Mutations in an antibody Fv against the exodeoxyribonuclease 7 small subunit

The target was the exodeoxyribonuclease 7 small subunit from Alphaproteobacteria.

Target sequence: MTNTIEKKLDELSYEEAFEKLQNIVKLLEEGKVSLDESIKYYEQGIILKNHCEKKLKNAEVKIKNVLNKSEKNSSEI

Starting Fv, numbered sequentially along each chain: VH: QVQLVQSGAEVKKPGASVKVSCKAFGYPFDFTIIHWVRQAPGQGLEWVGWINSDNGNTRYAQKFQGRVTMTRDTSISTAYMELSRLRSDDTAVYYCAREFILDREAFDSWGQGTMVTVSS VL: DIQMTQSPSSVSASVGDRVTIACQASQYIDDYLNWYQQRPGKAPQLLIYKASSLESGVPSRFSGSGSGTDFTLTINSLQPEDFATYYCQQSEDDPWTFGGGTKLEIK

In silico complex, binder last:
Amino acid sequence: MTNTIEKKLDELSYEEAFEKLQNIVKLLEEGKVSLDESIKYYEQGIILKNHCEKKLKNAEVKIKNVLNKSEKNSSEI
Amino acid sequence: QVQLVQSGAEVKKPGASVKVSCKAFGYPFDFTIIHWVRQAPGQGLEWVGWINSDNGNTRYAQKFQGRVTMTRDTSISTAYMELSRLRSDDTAVYYCAREFILDREAFDSWGQGTMVTVSS
Amino acid sequence: DIQMTQSPSSVSASVGDRVTIACQASQYIDDYLNWYQQRPGKAPQLLIYKASSLESGVPSRFSGSGSGTDFTLTINSLQPEDFATYYCQQSEDDPWTFGGGTKLEIK
């Protein structure tokens, strides 16, 4: 098994990834890290943002499926 | 500036234990993995293991399983490696090295090294 | 464990020369291959990650290439500060393993 970025991302919930993203934004806004470090944090921020978007899209699909099931159950009474 | 500062040289007898510290400066200590790599005199680099600074999870090379313990104290941005039941072939410089989680998968910053000498 | 084989184990060269160092993995590692420079008495420093990407601050005379199992570090126009030991390292699978090193000596 590889120690890839995708495997590490799969271990993060939406909430964990979003909190990490918020901390990165705060760190970059404070301006206390060097340019070279800032670039590294920015790159990680993009990865986390994309992961959060993927989690939200998957949750949207699940919500739609739950709503469809609920409508079926109500009409079968 | 990003800097990893390690504790000083240690001289130990066979059978003893050593605990090496690695304090991080210039970046948030969390959001990284701290790796430990050793180098015997005149030899190459050997991976010992890692600790996730956020959650404390560890992974050790099979060779060291049962003899090494890695910990960290997030309140002082410090990682530790303790190696027990020392033998003469554990004599080496021990480095800590930083990996950003979700990036390069490489060691982009290294401590200065800690010489551990094991002799009777 | 993935075995990393470096060649040559040492090489003598002059300032201005071009040097090529090889690294071979015992199994497919895609481009998860890093290069480090270690000057005498100093900690290693990252030169190249992901086979060919230069770390910030590394001179452009360093380049990396390869994928799969066969990788190369090339140093163009050697400078006095380049005389050091070079290590490859795979980061595809645990444990992350190093090559045996290549010592670059002044001729």

However plausible they look, all the structures and binding effects here were computed, not measured.

The first candidate, with the starting Fv as the template, was heavy D54->Q. This CDR-H2 aspartate formed a salt bridge with target K20. Predicted binding was reduced, and the complex could not be modelled reliably. Glutamine can hydrogen-bond to lysine but has no charge, so the lost ion pair was the likely cost.

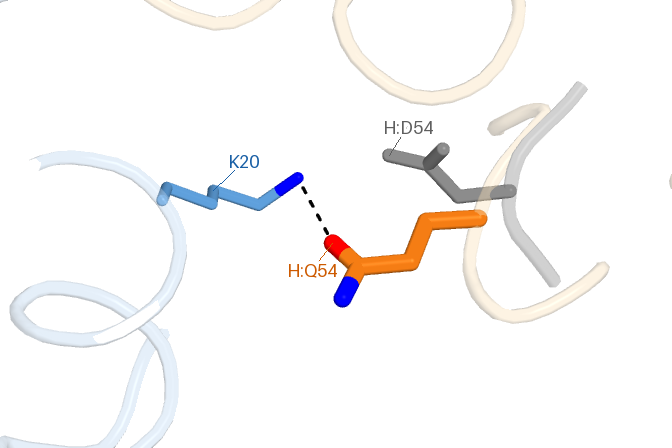
Heavy D54->Q beside target K20, with the old side chain in gray, the new one in orange and the target in blue. The close-ups each come from a single predicted structure, whose polar contacts are dashed; the text goes by what most predictions agree on, which may be fewer bonds.

Light E92->L changed a CDR-L3 residue whose backbone hydrogen-bonded to the backbone of target N3. It scored below the template and gave no trustworthy pose. Leucine could in principle make the same backbone bond, so that contact did not explain the result.

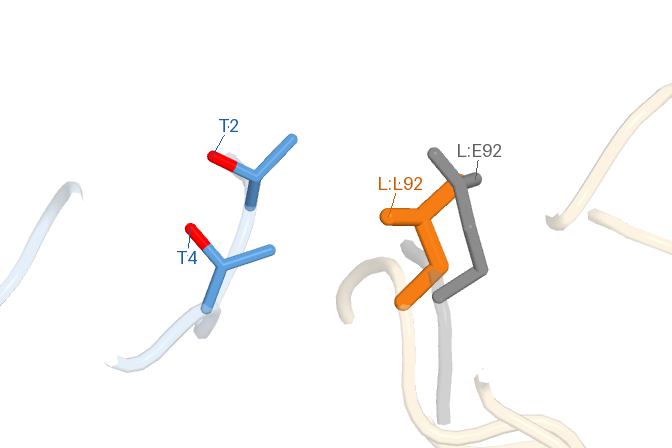
Light E92->L near target T2 and T4.

Heavy R98->D/R104->W replaced two CDR-H3 arginines. Heavy R98 paired with target E37, while heavy R104 paired with target E43 and lay against target K40, whose positive charge was close to both. The calculation disfavored the candidate and left its placement uncertain. An aspartate facing target E37 could have turned attraction into repulsion, though the two mutations were not separated.

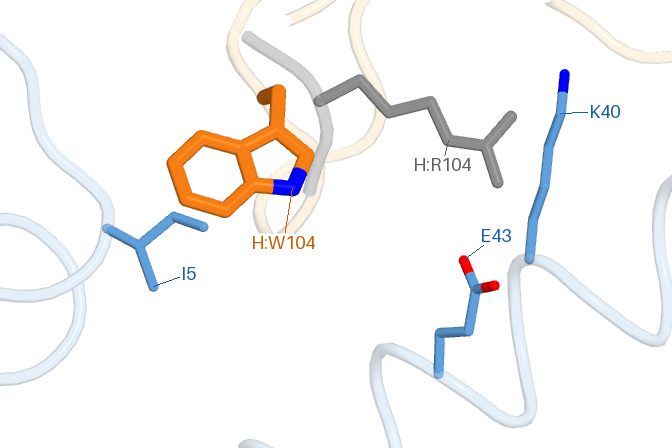
Heavy R104->W overlaid on the template's pose, with target I5, K40 and E43.

In heavy D30->T/I101->M, the CDR-H1 aspartate had no consistent target contact, and the CDR-H3 isoleucine only grazed target K8 and Q44. Predicted binding was essentially unchanged, and the template was kept. Heavy T30 brushed target K20, while heavy M101 rested against target K8 and hydrogen-bonded to it through its own backbone. Heavy E105, however, lost its hydrogen bond to the backbone of target I5, so gains and losses may have cancelled.

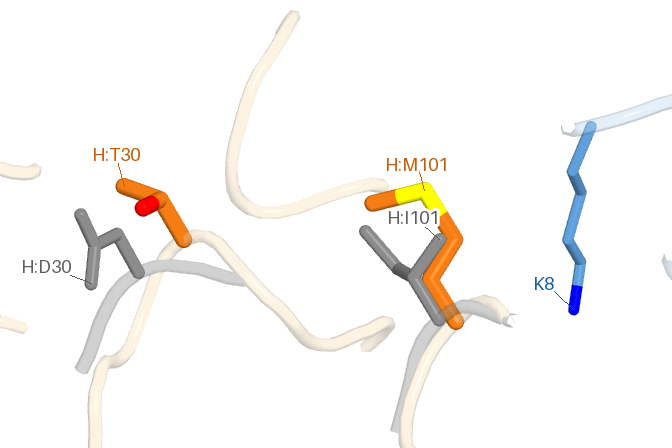
Heavy D30->T/I101->M, shown with target K8.

Light E55->Q altered a CDR-L2 glutamate that was salt-bridged to target K40. The mutation was predicted to impair binding, and no dependable structure emerged. Because glutamine is nearly the same size and shape as glutamate, the negative charge was probably what mattered.

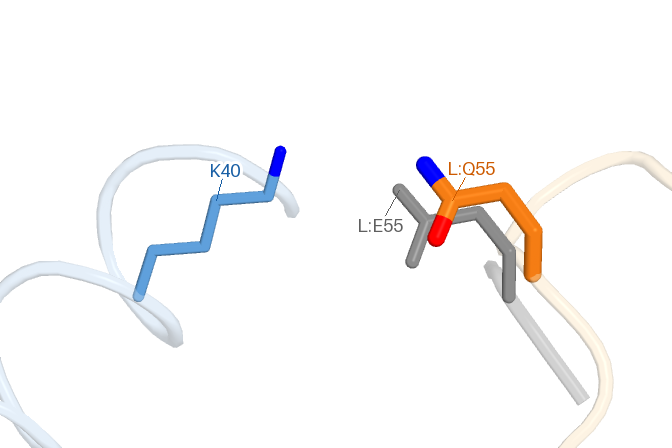
Light E55->Q beside target K40.

Heavy D108->N changed a CDR-H3 aspartate that also paired with target K40. This candidate scored below the template, with its contacts unresolved. The two acid-to-amide swaps together suggested that the lysine was best served by both negative charges, perhaps because heavy R98 and R104 crowded it with positive ones.

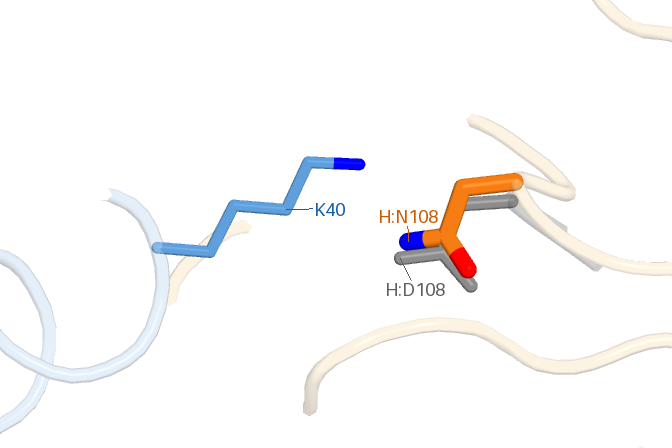
Heavy D108->N beside target K40.

Next came heavy R98->Y/E105->L. The arginine was the partner of target E37, and the CDR-H3 glutamate lay against target T4 and I5, hydrogen-bonding to the latter's backbone. Predicted binding was reduced, and the model settled on no clear pose. Both candidates lacking heavy R98 had now fallen short, which pointed to its salt bridge, although each carried a second mutation.

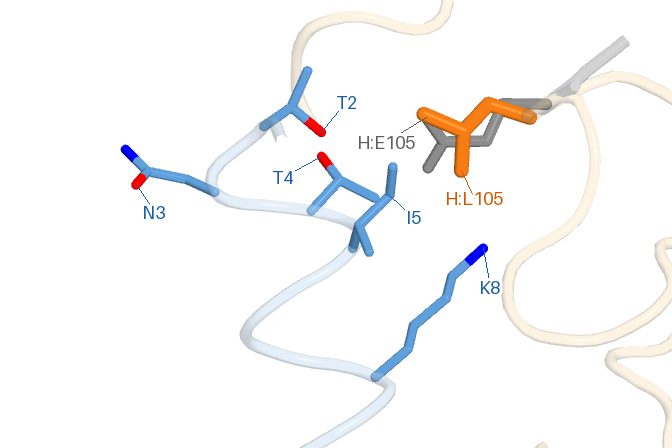
Heavy E105->L with target T2, N3, T4, I5 and K8.

Heavy R104->S shortened the residue that bridged to target E43 and leaned on target K40. It scored about level with the template and was not carried forward. Its contacts could not be assigned with confidence, but losing an attraction to target E43 may have been offset by relieving repulsion from target K40. This tolerance also cast more suspicion on heavy R98->D in the earlier pair, though tryptophan is far bulkier than serine.

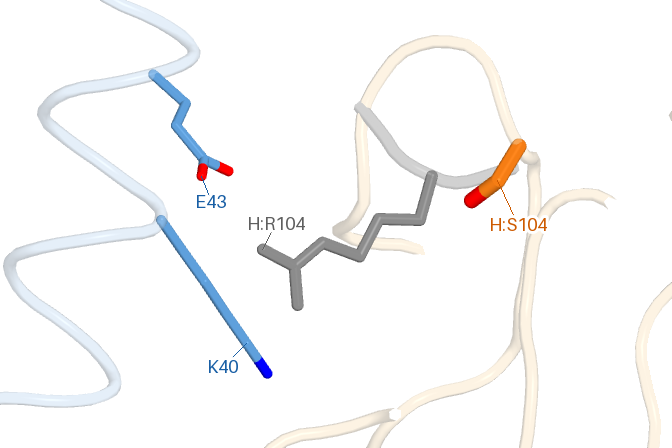
Heavy R104->S overlaid on the template's pose, with target K40 and E43.

Heavy L102->I reshaped a CDR-H3 side chain nestled against target I5, L9 and L48. The calculation showed no real preference, so leucine stayed. The isoleucine kept target L9 and L48 and traded I5 for Q44 and I47, while heavy F31 picked up target N23. This largely hydrophobic helical surface seemed to accept either isomer.

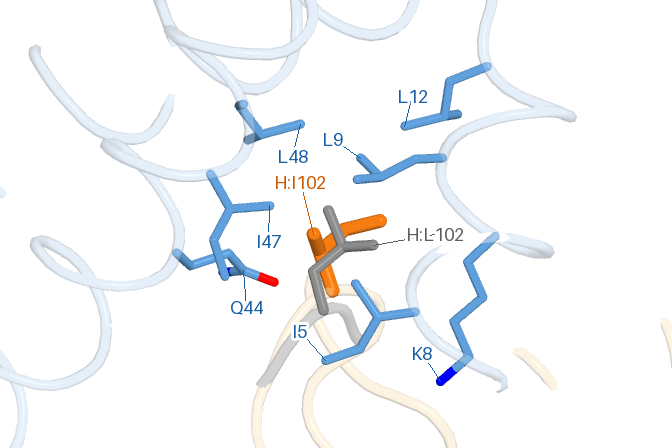
Heavy L102->I among target I5, L9, Q44, I47 and L48.

Heavy F100->D/light D93->S involved both chains. The CDR-H3 phenylalanine sat against target K40, Y41 and Q44, and the CDR-L3 aspartate touched target M1 and hydrogen-bonded to its backbone. The pair was disfavored by the calculation and yielded no reliable complex. Exchanging a broad aromatic ring for a small, strongly hydrated acid plausibly cost packing, even with a lysine nearby, but the light mutation may have contributed.

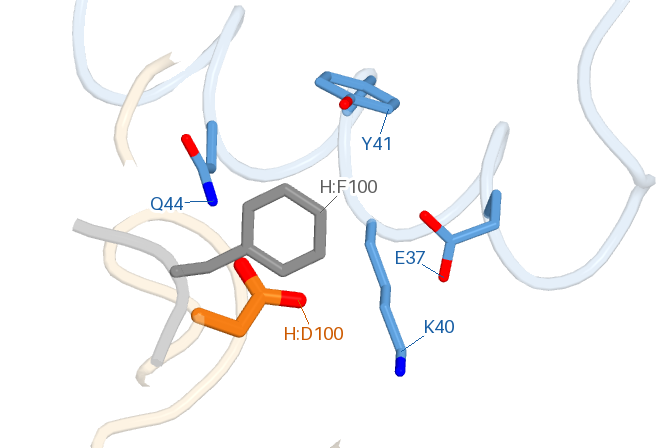
Heavy F100->D overlaid on the template's pose, with target E37, K40, Y41 and Q44.

Heavy D54->S returned to the salt-bridge partner of target K20. It was predicted to impair binding, and its geometry remained uncertain. Neither the smaller serine nor the longer glutamine had stood in for aspartate, which argued that charge counted for more than length here.

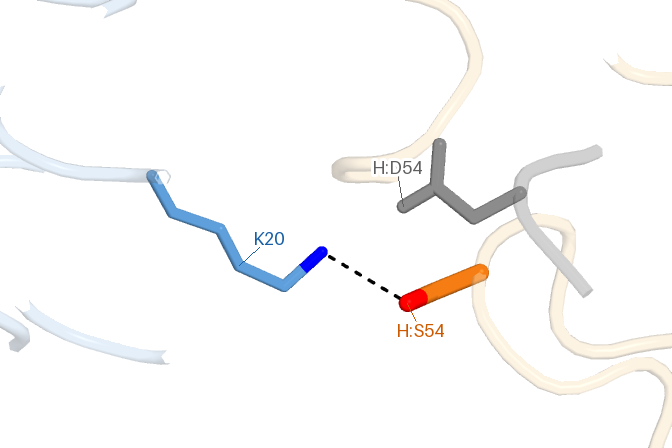
Heavy D54->S beside target K20.

Heavy P28->T/L102->V changed the CDR-H1 proline that rested on target L27 and Y41, along with the leucine on target I5, L9 and L48. The candidate scored below the template, without a convincing pose. Threonine is more polar and flexible than proline, and valine has less reach than leucine or isoleucine, so either mutation could have loosened the hydrophobic packing.

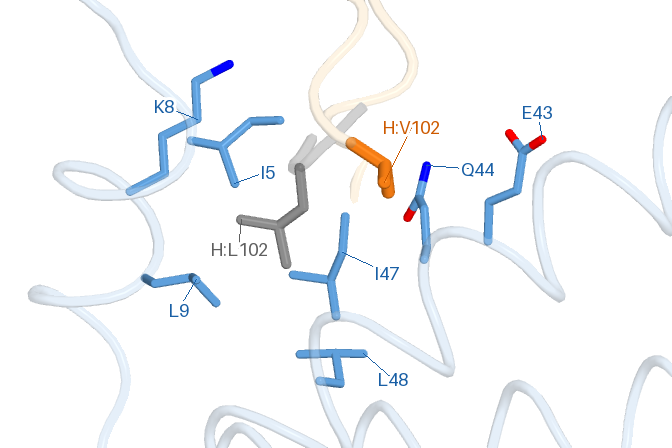
Heavy L102->V overlaid on the template's pose, near target I5, L9, I47 and L48.

Heavy E105->Y put an aromatic ring in place of the glutamate that contacted target T4 and I5. Predicted binding was about the same, and the template stood. No firm pose showed what the tyrosine did. The glutamate's hydrogen bond nevertheless appeared replaceable, which fitted the idea that the arginine had been the costlier loss in heavy R98->Y/E105->L.

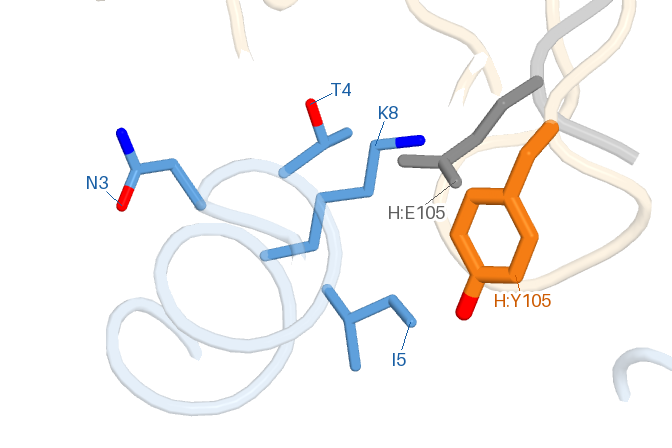
Heavy E105->Y with target N3, T4, I5 and K8.

In heavy F31->I/D103->L, the CDR-H1 phenylalanine had lain against target K20, I24, Q44 and L48, and the CDR-H3 aspartate had sat close to the like-charged target E43. This candidate scored far above the template and replaced it. Heavy L103 packed along target K40, E43 and Q44, whereas heavy I31 made only glancing contact with target I24, Y41 and Q44. The leucine was the likelier source of the gain, since it removed an acid-to-acid repulsion and could cover the nonpolar stems of long polar side chains. This pair alone could not establish that.

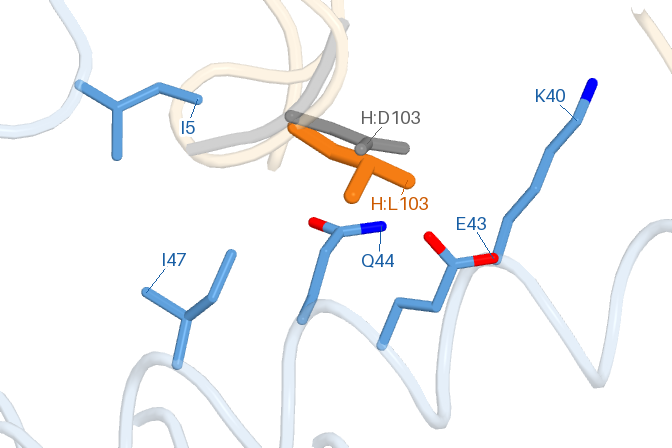
Heavy D103->L with target I5, K40, E43, Q44 and I47.

On that template, heavy I31->F restored phenylalanine where isoleucine had only skimmed target I24, Y41 and Q44. Predicted binding was improved, and this candidate became the template. The ring reached target K20 and L48, and heavy Y27 gained contact with target E37, although light S56 lost its contact with target D36 and light D93 its hydrogen bond to target M1. The larger side chain probably filled space that isoleucine had left open. The reversion also isolated heavy D103->L, showing that the previous gain had come despite heavy F31->I.

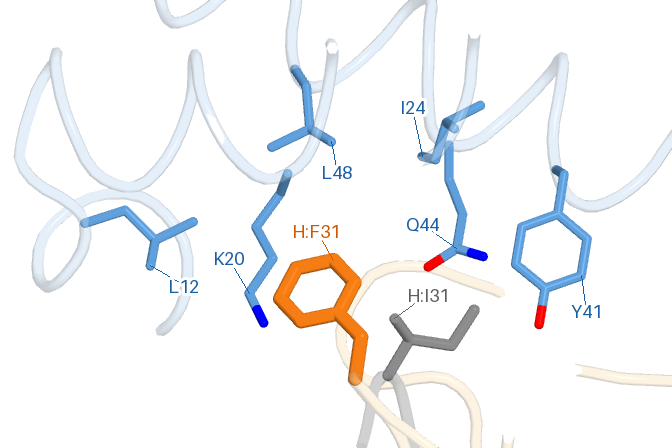
Heavy I31->F among target L12, K20, I24, Y41, Q44 and L48.

The best design overall therefore differed from the start only by heavy D103->L. It scored far above the starting Fv, and its interface was predicted with moderate confidence.

Final Fv: VH: QVQLVQSGAEVKKPGASVKVSCKAFGYPFDFTIIHWVRQAPGQGLEWVGWINSDNGNTRYAQKFQGRVTMTRDTSISTAYMELSRLRSDDTAVYYCAREFILLREAFDSWGQGTMVTVSS VL: DIQMTQSPSSVSASVGDRVTIACQASQYIDDYLNWYQQRPGKAPQLLIYKASSLESGVPSRFSGSGSGTDFTLTINSLQPEDFATYYCQQSEDDPWTFGGGTKLEIK

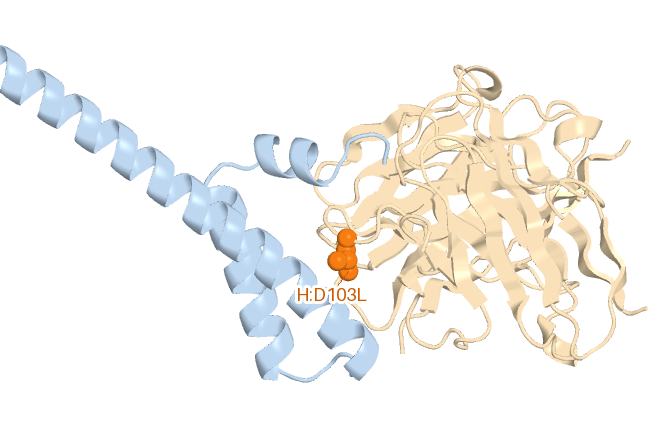
The whole final complex, with the target in pale blue, the Fv in pale orange and heavy L103 as orange spheres.

Against this target, the predictions favored a hydrophobic CDR-H3 laid along the helix that carries target K40 to L48. That meant leucine at heavy 103 against target K40, E43 and Q44, leucine or isoleucine at heavy 102 against target L9, I47 and L48, and, from CDR-H1, phenylalanine at heavy 31 reaching target K20 and L48. Heavy F100 and P28, both on target Y41, also looked worth keeping, though they were changed only alongside other mutations.

Around that core, the calculation preferred complementary charges: aspartate at heavy 54 for target K20, acids at both heavy 108 and light 55 for target K40, and probably arginine at heavy 98 for target E37. Heavy 104 tolerated serine and heavy 105 tolerated tyrosine. The predictions argued against neutralizing the acids paired with target K20 and K40, shrinking heavy 31 to isoleucine, putting leucine at light 92, or leaving an acid at heavy 103 next to target E43.